# Shaping a minibinder against an OmpA-like domain-containing protein

The target is an OmpA-like domain-containing protein from Alteromonadales.

Target sequence: MIYPLKQVGITLIMDKIMRIKTFCLTTLCLFSLSVSAANDVYGTVDQLITRSGANGDHAVYFRIEVMKEYSNFETCIANGDELTWQLDLSSPVAQYQFDILKKSYSERLPVRIIGHEDVCANGEAQSDKIFELSPWSWSEYSMKKVAAPK

Starting minibinder: GLEFTNEEVEAVVVRMPDGSEYAVVYLDDDDAYYAYEIDDDNRPLDGEPYEFKGYSNPWPAAHEAKLKIRRDIRAAQ

Folding the sequences together gives this model.
């Protein structure tokens, strides 16, 4: 009795479809797990730089001493524990953002900064730009001089 | 308990909801941050300090101190 080839062929096609479907679903999940996120950092401003550029190309840069335990960031903006950022001087909120950075610098108070995705992917970028900047728990923290432990 | 020198250091101070304040200071010999209560003159009060290891700077240690000490204060009420 000859085994029906149509039955075997349908079974093999169904199995290949199920394997391809499983592979596609698995691959999609892996790609989803690798989706990049914006730089999202907590830290204190430890350097605040105003720069006069040629032809009116002026800039404000600042550096964050990062709280690595709370932060996620791309390596191109980092030099050790310091991250380099830019304030967009053309932004209508630039003065408000500068006031936050100045207070963080002078009082050593932490801020949260959200930047952008894939900053390092498209060239030799060495800084991110502020998307969002906020004080972080300023009412609960202060800097004081205290007796050193030994 | 911790012992203290006559020298001063700058420290992150955490203010708790009950008005108490805790200084967070790194001690090289222990490779740890310690959180200890201070008075209104920033002098250390008696009591067991909190110990936090594995932090890269004072700010994450201060945040963990805030969470731990707030929990303990609430549990004591």
């Amino acid at each position: 009795m000859i085994y029906p080839l149509k039955q075997v062929g349908i079974t093999l096609i169904m199995d290949k479809i199920m394997r391809i479907k499983t592979f596609c679903l698995t691959t999609l999940c892996l790609f989803s797990l690798s989706v990049s996120a914006a730089n999202d950092v907590y830290g204190t401003v430890d350097q605040l730089i105003t720069r006069s550029g040629a032809n009116g190309d002026h800039a404000v840069y600042f550096r964050i001493e990062v709280m690595k335990e709370y932060s996620n960031f791309e390596t191109c903006i980092a030099n050790g524990d310091e991250l380099t950022w830019q304030l967009d001087l053309s932004s209508p909120v630039a003065q408000y953002q500068f006031d936050i950075l100045k207070k963080s610098y002078s009082e050593r108070l932490p801020v949260r900064i959200i930047g952008h995705e894939d900053v390092c992917a498209n060239g030799e970028a060495q800084s991110d730009k502020i998307f969002e900047l906020s004080p972080w728990s300023w009412s609960e923290y202060s800097m004081k001089k205290v007796a050193a432990p030994k | 308990g911790l012992e203290f020198t006559n020298e001063e250091v700058e420290a992150v101070v955490v203010r708790m909801p009950d008005g108490s304040e805790y200084a967070v200071v790194y001690l090289d010999d222990d490779d740890a941050y310690y959180a200890y209560e201070i008075d209104d003159d920033n002098r250390p009060l008696d009591g067991e300090p909190y110990e936090f290891k594995g932090y890269s700077n004072p700010w994450p240690a201060a945040h963990e101190a805030k969470l731990k000490i707030r929990r303990d204060i609430r549990a004591a009420q």

All structures and outcomes here are computed rather than measured, so treat them as plausible but untested predictions.

## Around the target's Glu140, Lys144 and Met143

The first mutant combines L27V and K66F, and it underperforms the starting design, our baseline, in silico. Binder position 27 shifts its packing from the target's Lys150 to Pro149. On the binder's helix, Phe66 rests against target Glu140 and Tyr141 but cannot keep the lysine's salt bridge to Glu140. Binder Glu10 also loses its bridge to target Arg108.

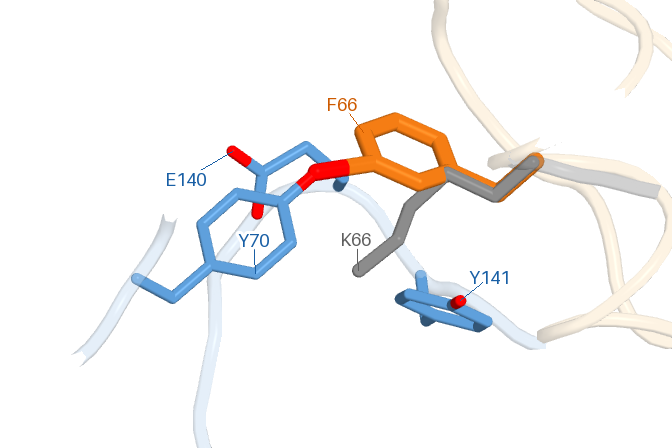
K66F near target Tyr70, Glu140 and Tyr141 (blue), with the old side chain (gray) laid onto the pose of the new one (orange). Here and below, any dashes link polar atoms that lie close in one sampled model; the discussion ignores those that don't recur across predictions.

With E3D, R15Q and N42R, the modelled interface deteriorates sharply. In the baseline, binder Glu3 and Arg15 make backbone hydrogen bonds to target Lys150 and Glu140, while Asn42 touches target Lys144. The mutant cannot be placed reliably, so repulsion between the new arginine and that lysine is only a guess.

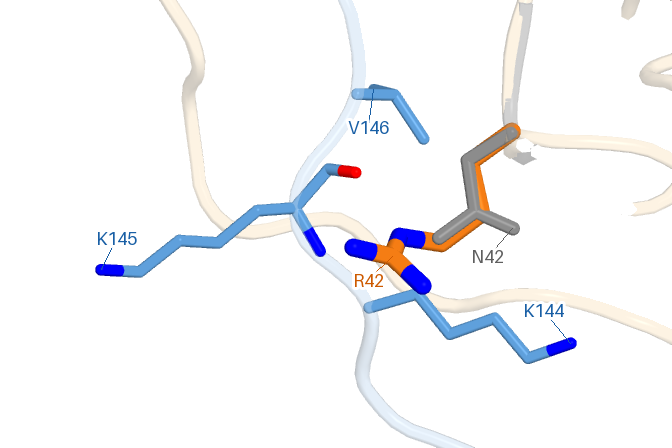
N42R laid onto the baseline pose, beside target Lys144, Lys145 and Val146.

A11R, E21N and R70A together underperform badly in silico. They remove the charges behind the salt bridges from binder Glu21 to target Lys144 and from binder Arg70 to target Glu140. Those losses may matter, but no trustworthy pose emerges to confirm it.

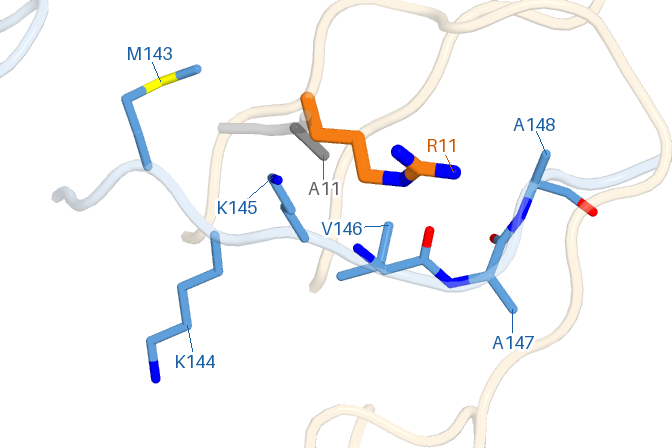
A11R laid onto the baseline pose, along target Met143 to Ala148.

Next come T5D, N42D and W59Y, and the modelled interface deteriorates. The binder's Trp59 normally nestles among target Thr44, Met67, Leu109, Pro110, Tyr141 and Met143. Tyrosine probably fills this largely nonpolar patch less well, though the binding mode is uncertain and the new loop aspartates could also contribute.

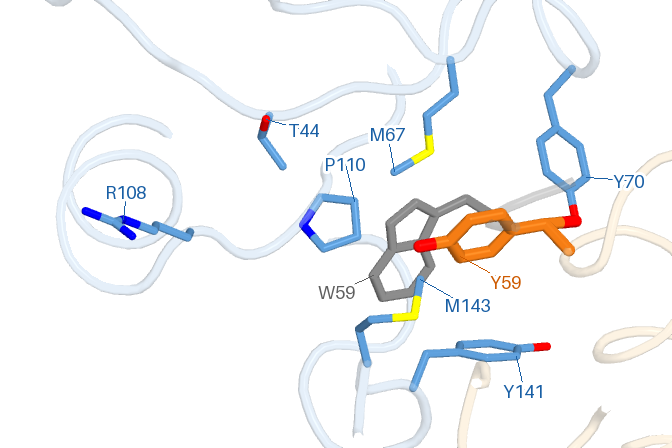
W59Y among target residues including Met67, Pro110, Tyr141 and Met143.

## Along the target's last strand and tail

The mutant carrying E3P, E8A and L27D underperforms in silico. Binder positions 3 and 27 both let go of target Lys150, and Ala8 only grazes target Lys145 and Val146, where the glutamate packed. Binder Phe4 and Thr5 lose contacts too, suggesting that their loop peels away from the target's tail.

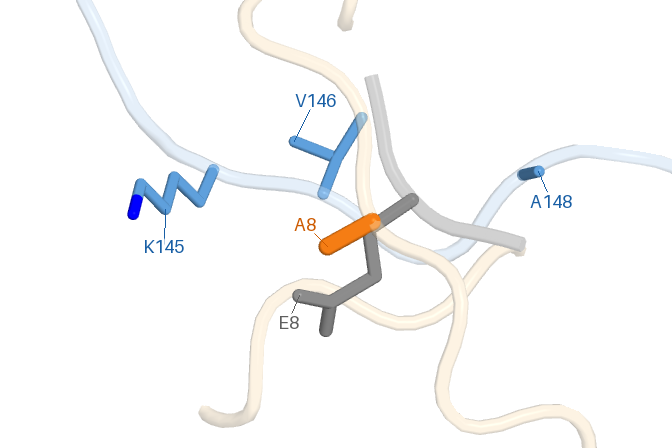
E8A beside target Lys145, Val146 and Ala148.

The modelled interface also deteriorates under L2A, E7D and E10G. Binder Asp7 keeps the backbone hydrogen bond to target Ala148, and position 2 had little contact to lose. Gly10, however, has no side chain to pair with target Arg108 or lean on target Lys145, making it the likeliest cause.

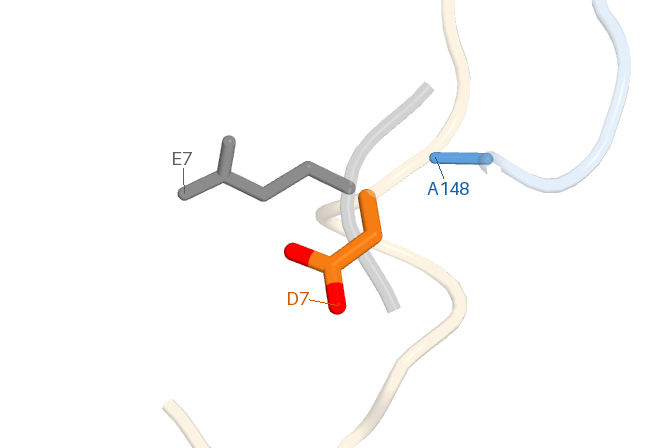
E7D next to target Ala148.

Pairing V12M with K66F gives a mutant that underperforms in silico. On the binder's first strand, the longer Met12 reaches target Tyr141 as well as Met143. That extra packing apparently fails to offset the losses, which include the salt bridges to target Glu140 and Arg108.

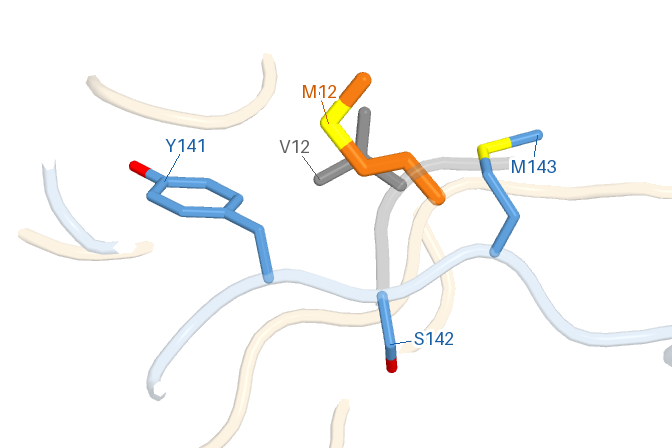
V12M with target Tyr141, Ser142 and Met143.

With F4Y and E21D, the design falls far behind the baseline in silico. Binder Phe4 had lain against target Ala147 and Pro149, and binder Glu21 had paired with target Lys144. A hydroxyl may suit that nonpolar spot poorly, or aspartate may be too short, but the pose is too uncertain to tell.

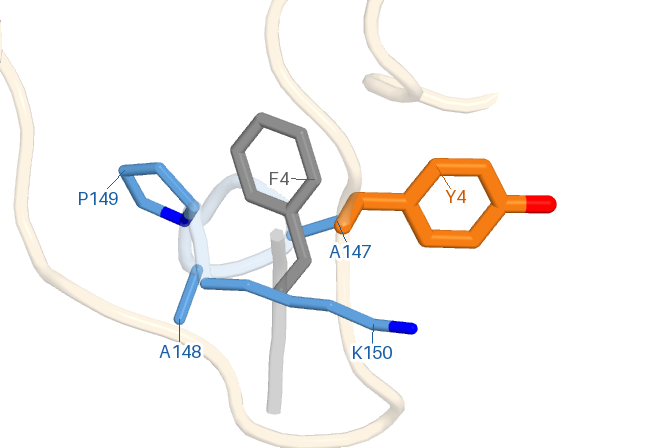
F4Y beside target Ala147 to Lys150.

## The binder's helix and first strand

E3D, A23V and P60L make the modelled interface deteriorate. Each position keeps its target partners: Lys150 for Asp3, Val146 for Val23, and Met67, Glu69 and Tyr70 for Leu60 on the helix. Binder Asn42 slips off target Lys144, but otherwise the contacts offer little explanation.

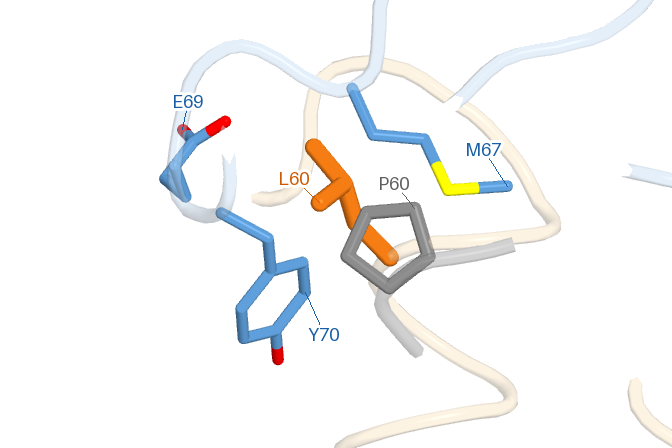
P60L facing target Met67, Glu69 and Tyr70.

A mutant with G54D, E64M and R70V underperforms in silico. Binder Met64 replaces a hydrogen bond to target Tyr70 with packing on that residue and Glu69, while binder Val70 gives up the salt bridge to target Glu140. Nonpolar side chains may be poor replacements here, though Asp54 also adds a negative charge where glycine brushed target Glu69.

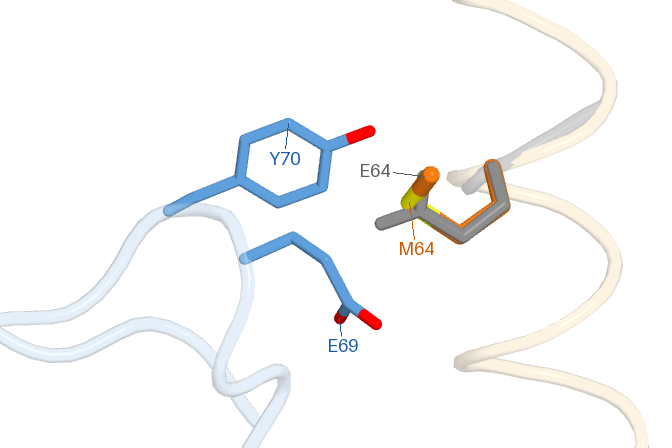
E64M near target Glu69 and Tyr70, with the old binder laid onto the new pose.

T5E, V9D and V14I leave the design about level in silico, so the baseline stays. Binder Glu5 and Asp9 preserve the backbone hydrogen bonds to target Ala148 and Val146, and Ile14 still touches target Tyr141. Backbone pairing can accommodate different side chains, which may explain the tolerance.

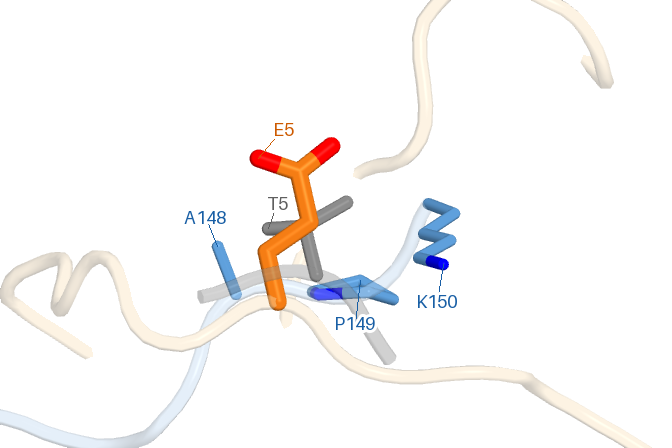
T5E alongside target Ala148, Pro149 and Lys150.

With E8V, V12P and P60A, the modelled interface improves greatly, and this mutant becomes the baseline. Binder Val8 retains contact with target Val146, and Pro12 with target Met143. Ala60 only skims target Met67, Glu69 and Tyr70, where proline packed. Elsewhere, binder Glu10 reaches target Met143, and binder Ser56 hydrogen-bonds to the backbone of target Lys68. Proline may stiffen the strand while alanine lets the helix settle, but no single substitution can take the credit.

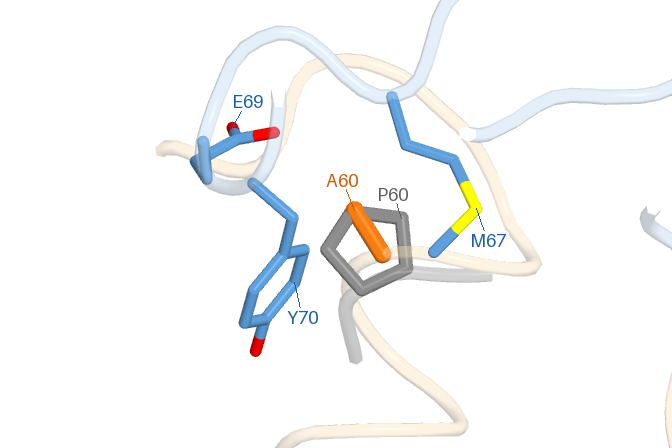
P60A facing target Met67, Glu69 and Tyr70.

Against this new baseline, E3P plus A60P underperforms heavily in silico. Proline lacks the amide hydrogen used in backbone pairing, which could disrupt binder position 3's bond to target Lys150. Restoring Pro60 may hurt too, but without a dependable pose both ideas remain tentative.

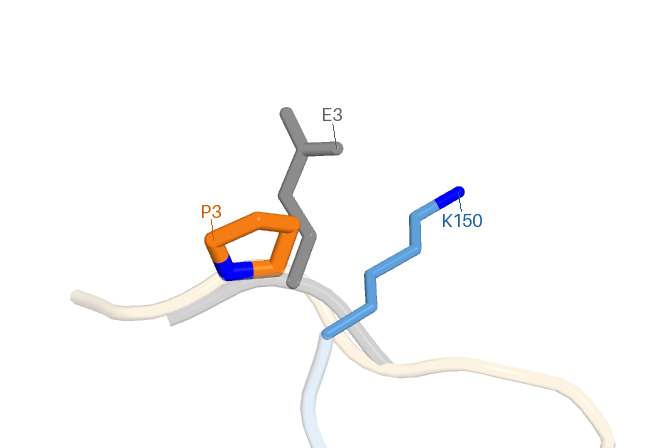
E3P laid onto the baseline pose, near target Lys150.

L27V and K66F return, and this time they outperform the baseline in silico and are carried forward. Binder Val27 again moves from target Lys150 to Pro149, a good nonpolar match. Phe66 lies against target Glu140 and Tyr141 in place of the lysine's polar bonds. These contacts resemble the first mutant's, so the reversal seems to depend on the Val8, Pro12 and Ala60 background. One clue is that binder Glu10 now keeps its bridge to target Arg108.

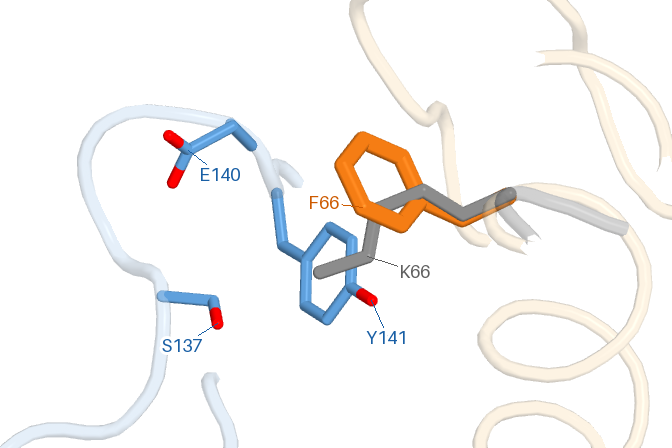
K66F with target Ser137, Glu140 and Tyr141.

## The binder's N-terminal loop and strand pairing

The modelled interface deteriorates severely with L2V, F4I and A11G. Binder Leu2 and Phe4 had both covered target Pro149, and Ala11 had paired with the backbone of target Lys144. Smaller side chains may cover the proline less well, and glycine may loosen the strand, though no reliable complex is available to check.

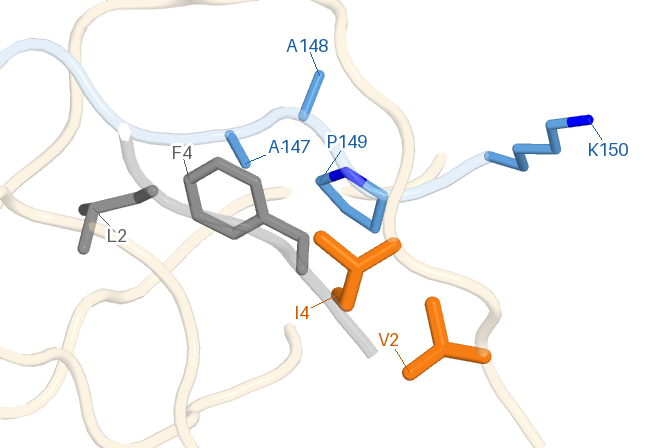
F4I and L2V beside target Ala147 to Lys150.

Combining E10L with F66Y leaves the design far below the baseline in silico. Binder Leu10 touches target Met143 and Lys144 but cannot form the salt bridge to target Arg108. Tyr66 leaves target Glu140 and Tyr141 for Met67 and Glu69, suggesting that the helix sits differently.

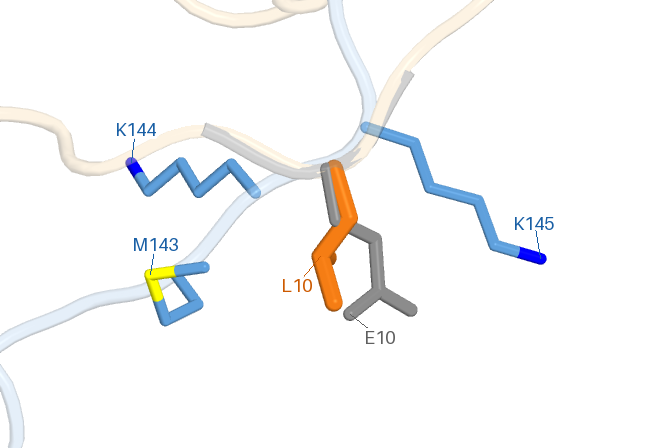
E10L near target Met143, Lys144 and Lys145, with the old binder laid onto the new pose.

The E3K and V13W mutant underperforms by a wide margin in silico. In the baseline, binder Glu3 forms a salt bridge with target Lys150, and Val13 packs against target Lys144. Charge reversal and crowding by tryptophan are both plausible causes, but the mutant's placement is unresolved.

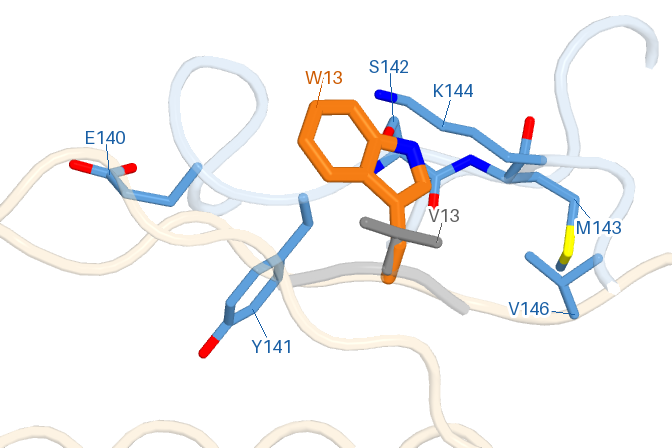
V13W laid onto the baseline pose, near target Glu140 to Lys144 and Val146.

Under P12A and G54A, the modelled interface deteriorates steeply. Binder Ala12 makes only glancing contact with target Met143, and binder Glu10 loses that methionine too. Position 54 brushes target Glu69 as before, so losing the proline looks the likelier cause, although glycine's flexibility may also matter.

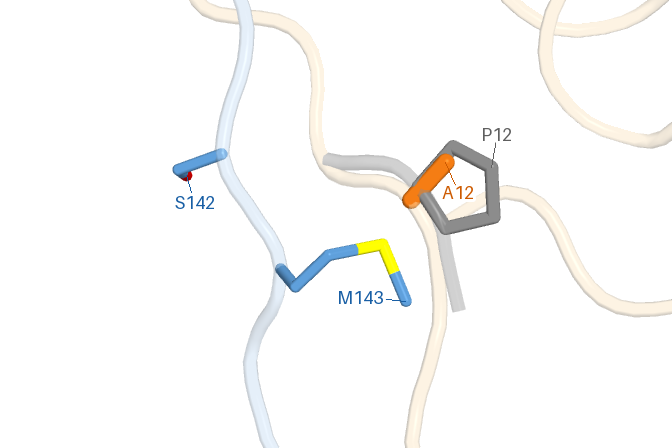
P12A beside target Ser142 and Met143.

## The whole interface

The best design overall carries E8V, V12P, L27V, P60A and K66F. It far outperforms the start in silico, and its interface is predicted with confidence.

Final sequence: GLEFTNEVVEAPVVRMPDGSEYAVVYVDDDDAYYAYEIDDDNRPLDGEPYEFKGYSNPWAAAHEAFLKIRRDIRAAQ

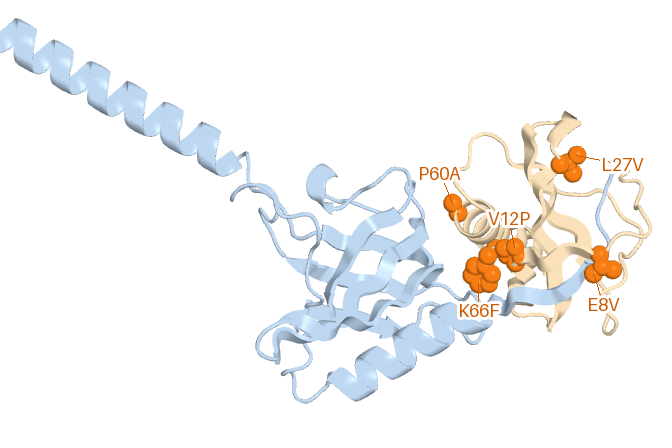
The final complex, with the target pale blue, the binder pale orange and the side chains that differ from the start as orange spheres.

The predictions favor a binder whose first strand and preceding loop pair, backbone to backbone, with the target from Glu140 to Lys150. They favor glutamates at binder positions 3, 10 and 21, facing target Lys150, Arg108 and Lys144. Nonpolar binder residues Leu2, Phe4, Val25 and Val27 gather around target Pro149, while Pro12 meets target Met143. Binder positions 5, 9 and 14 appear more tolerant.

On the binder's helix, the favored arrangement is a large tryptophan at 59 in the nonpolar patch, a small alanine at 60, and His63 and Glu64 hydrogen-bonding to target Tyr141 and Tyr70. Phe66 with Val27 comes out ahead only once Val8, Pro12 and Ala60 are present.

Because substitutions came in groups, the cautions are inferences. The predictions lean against proline at binder position 3, glycine or bulky replacements at positions 10 to 13, a smaller ring at 59, and removing the acidic partners of the target's lysines and Arg108.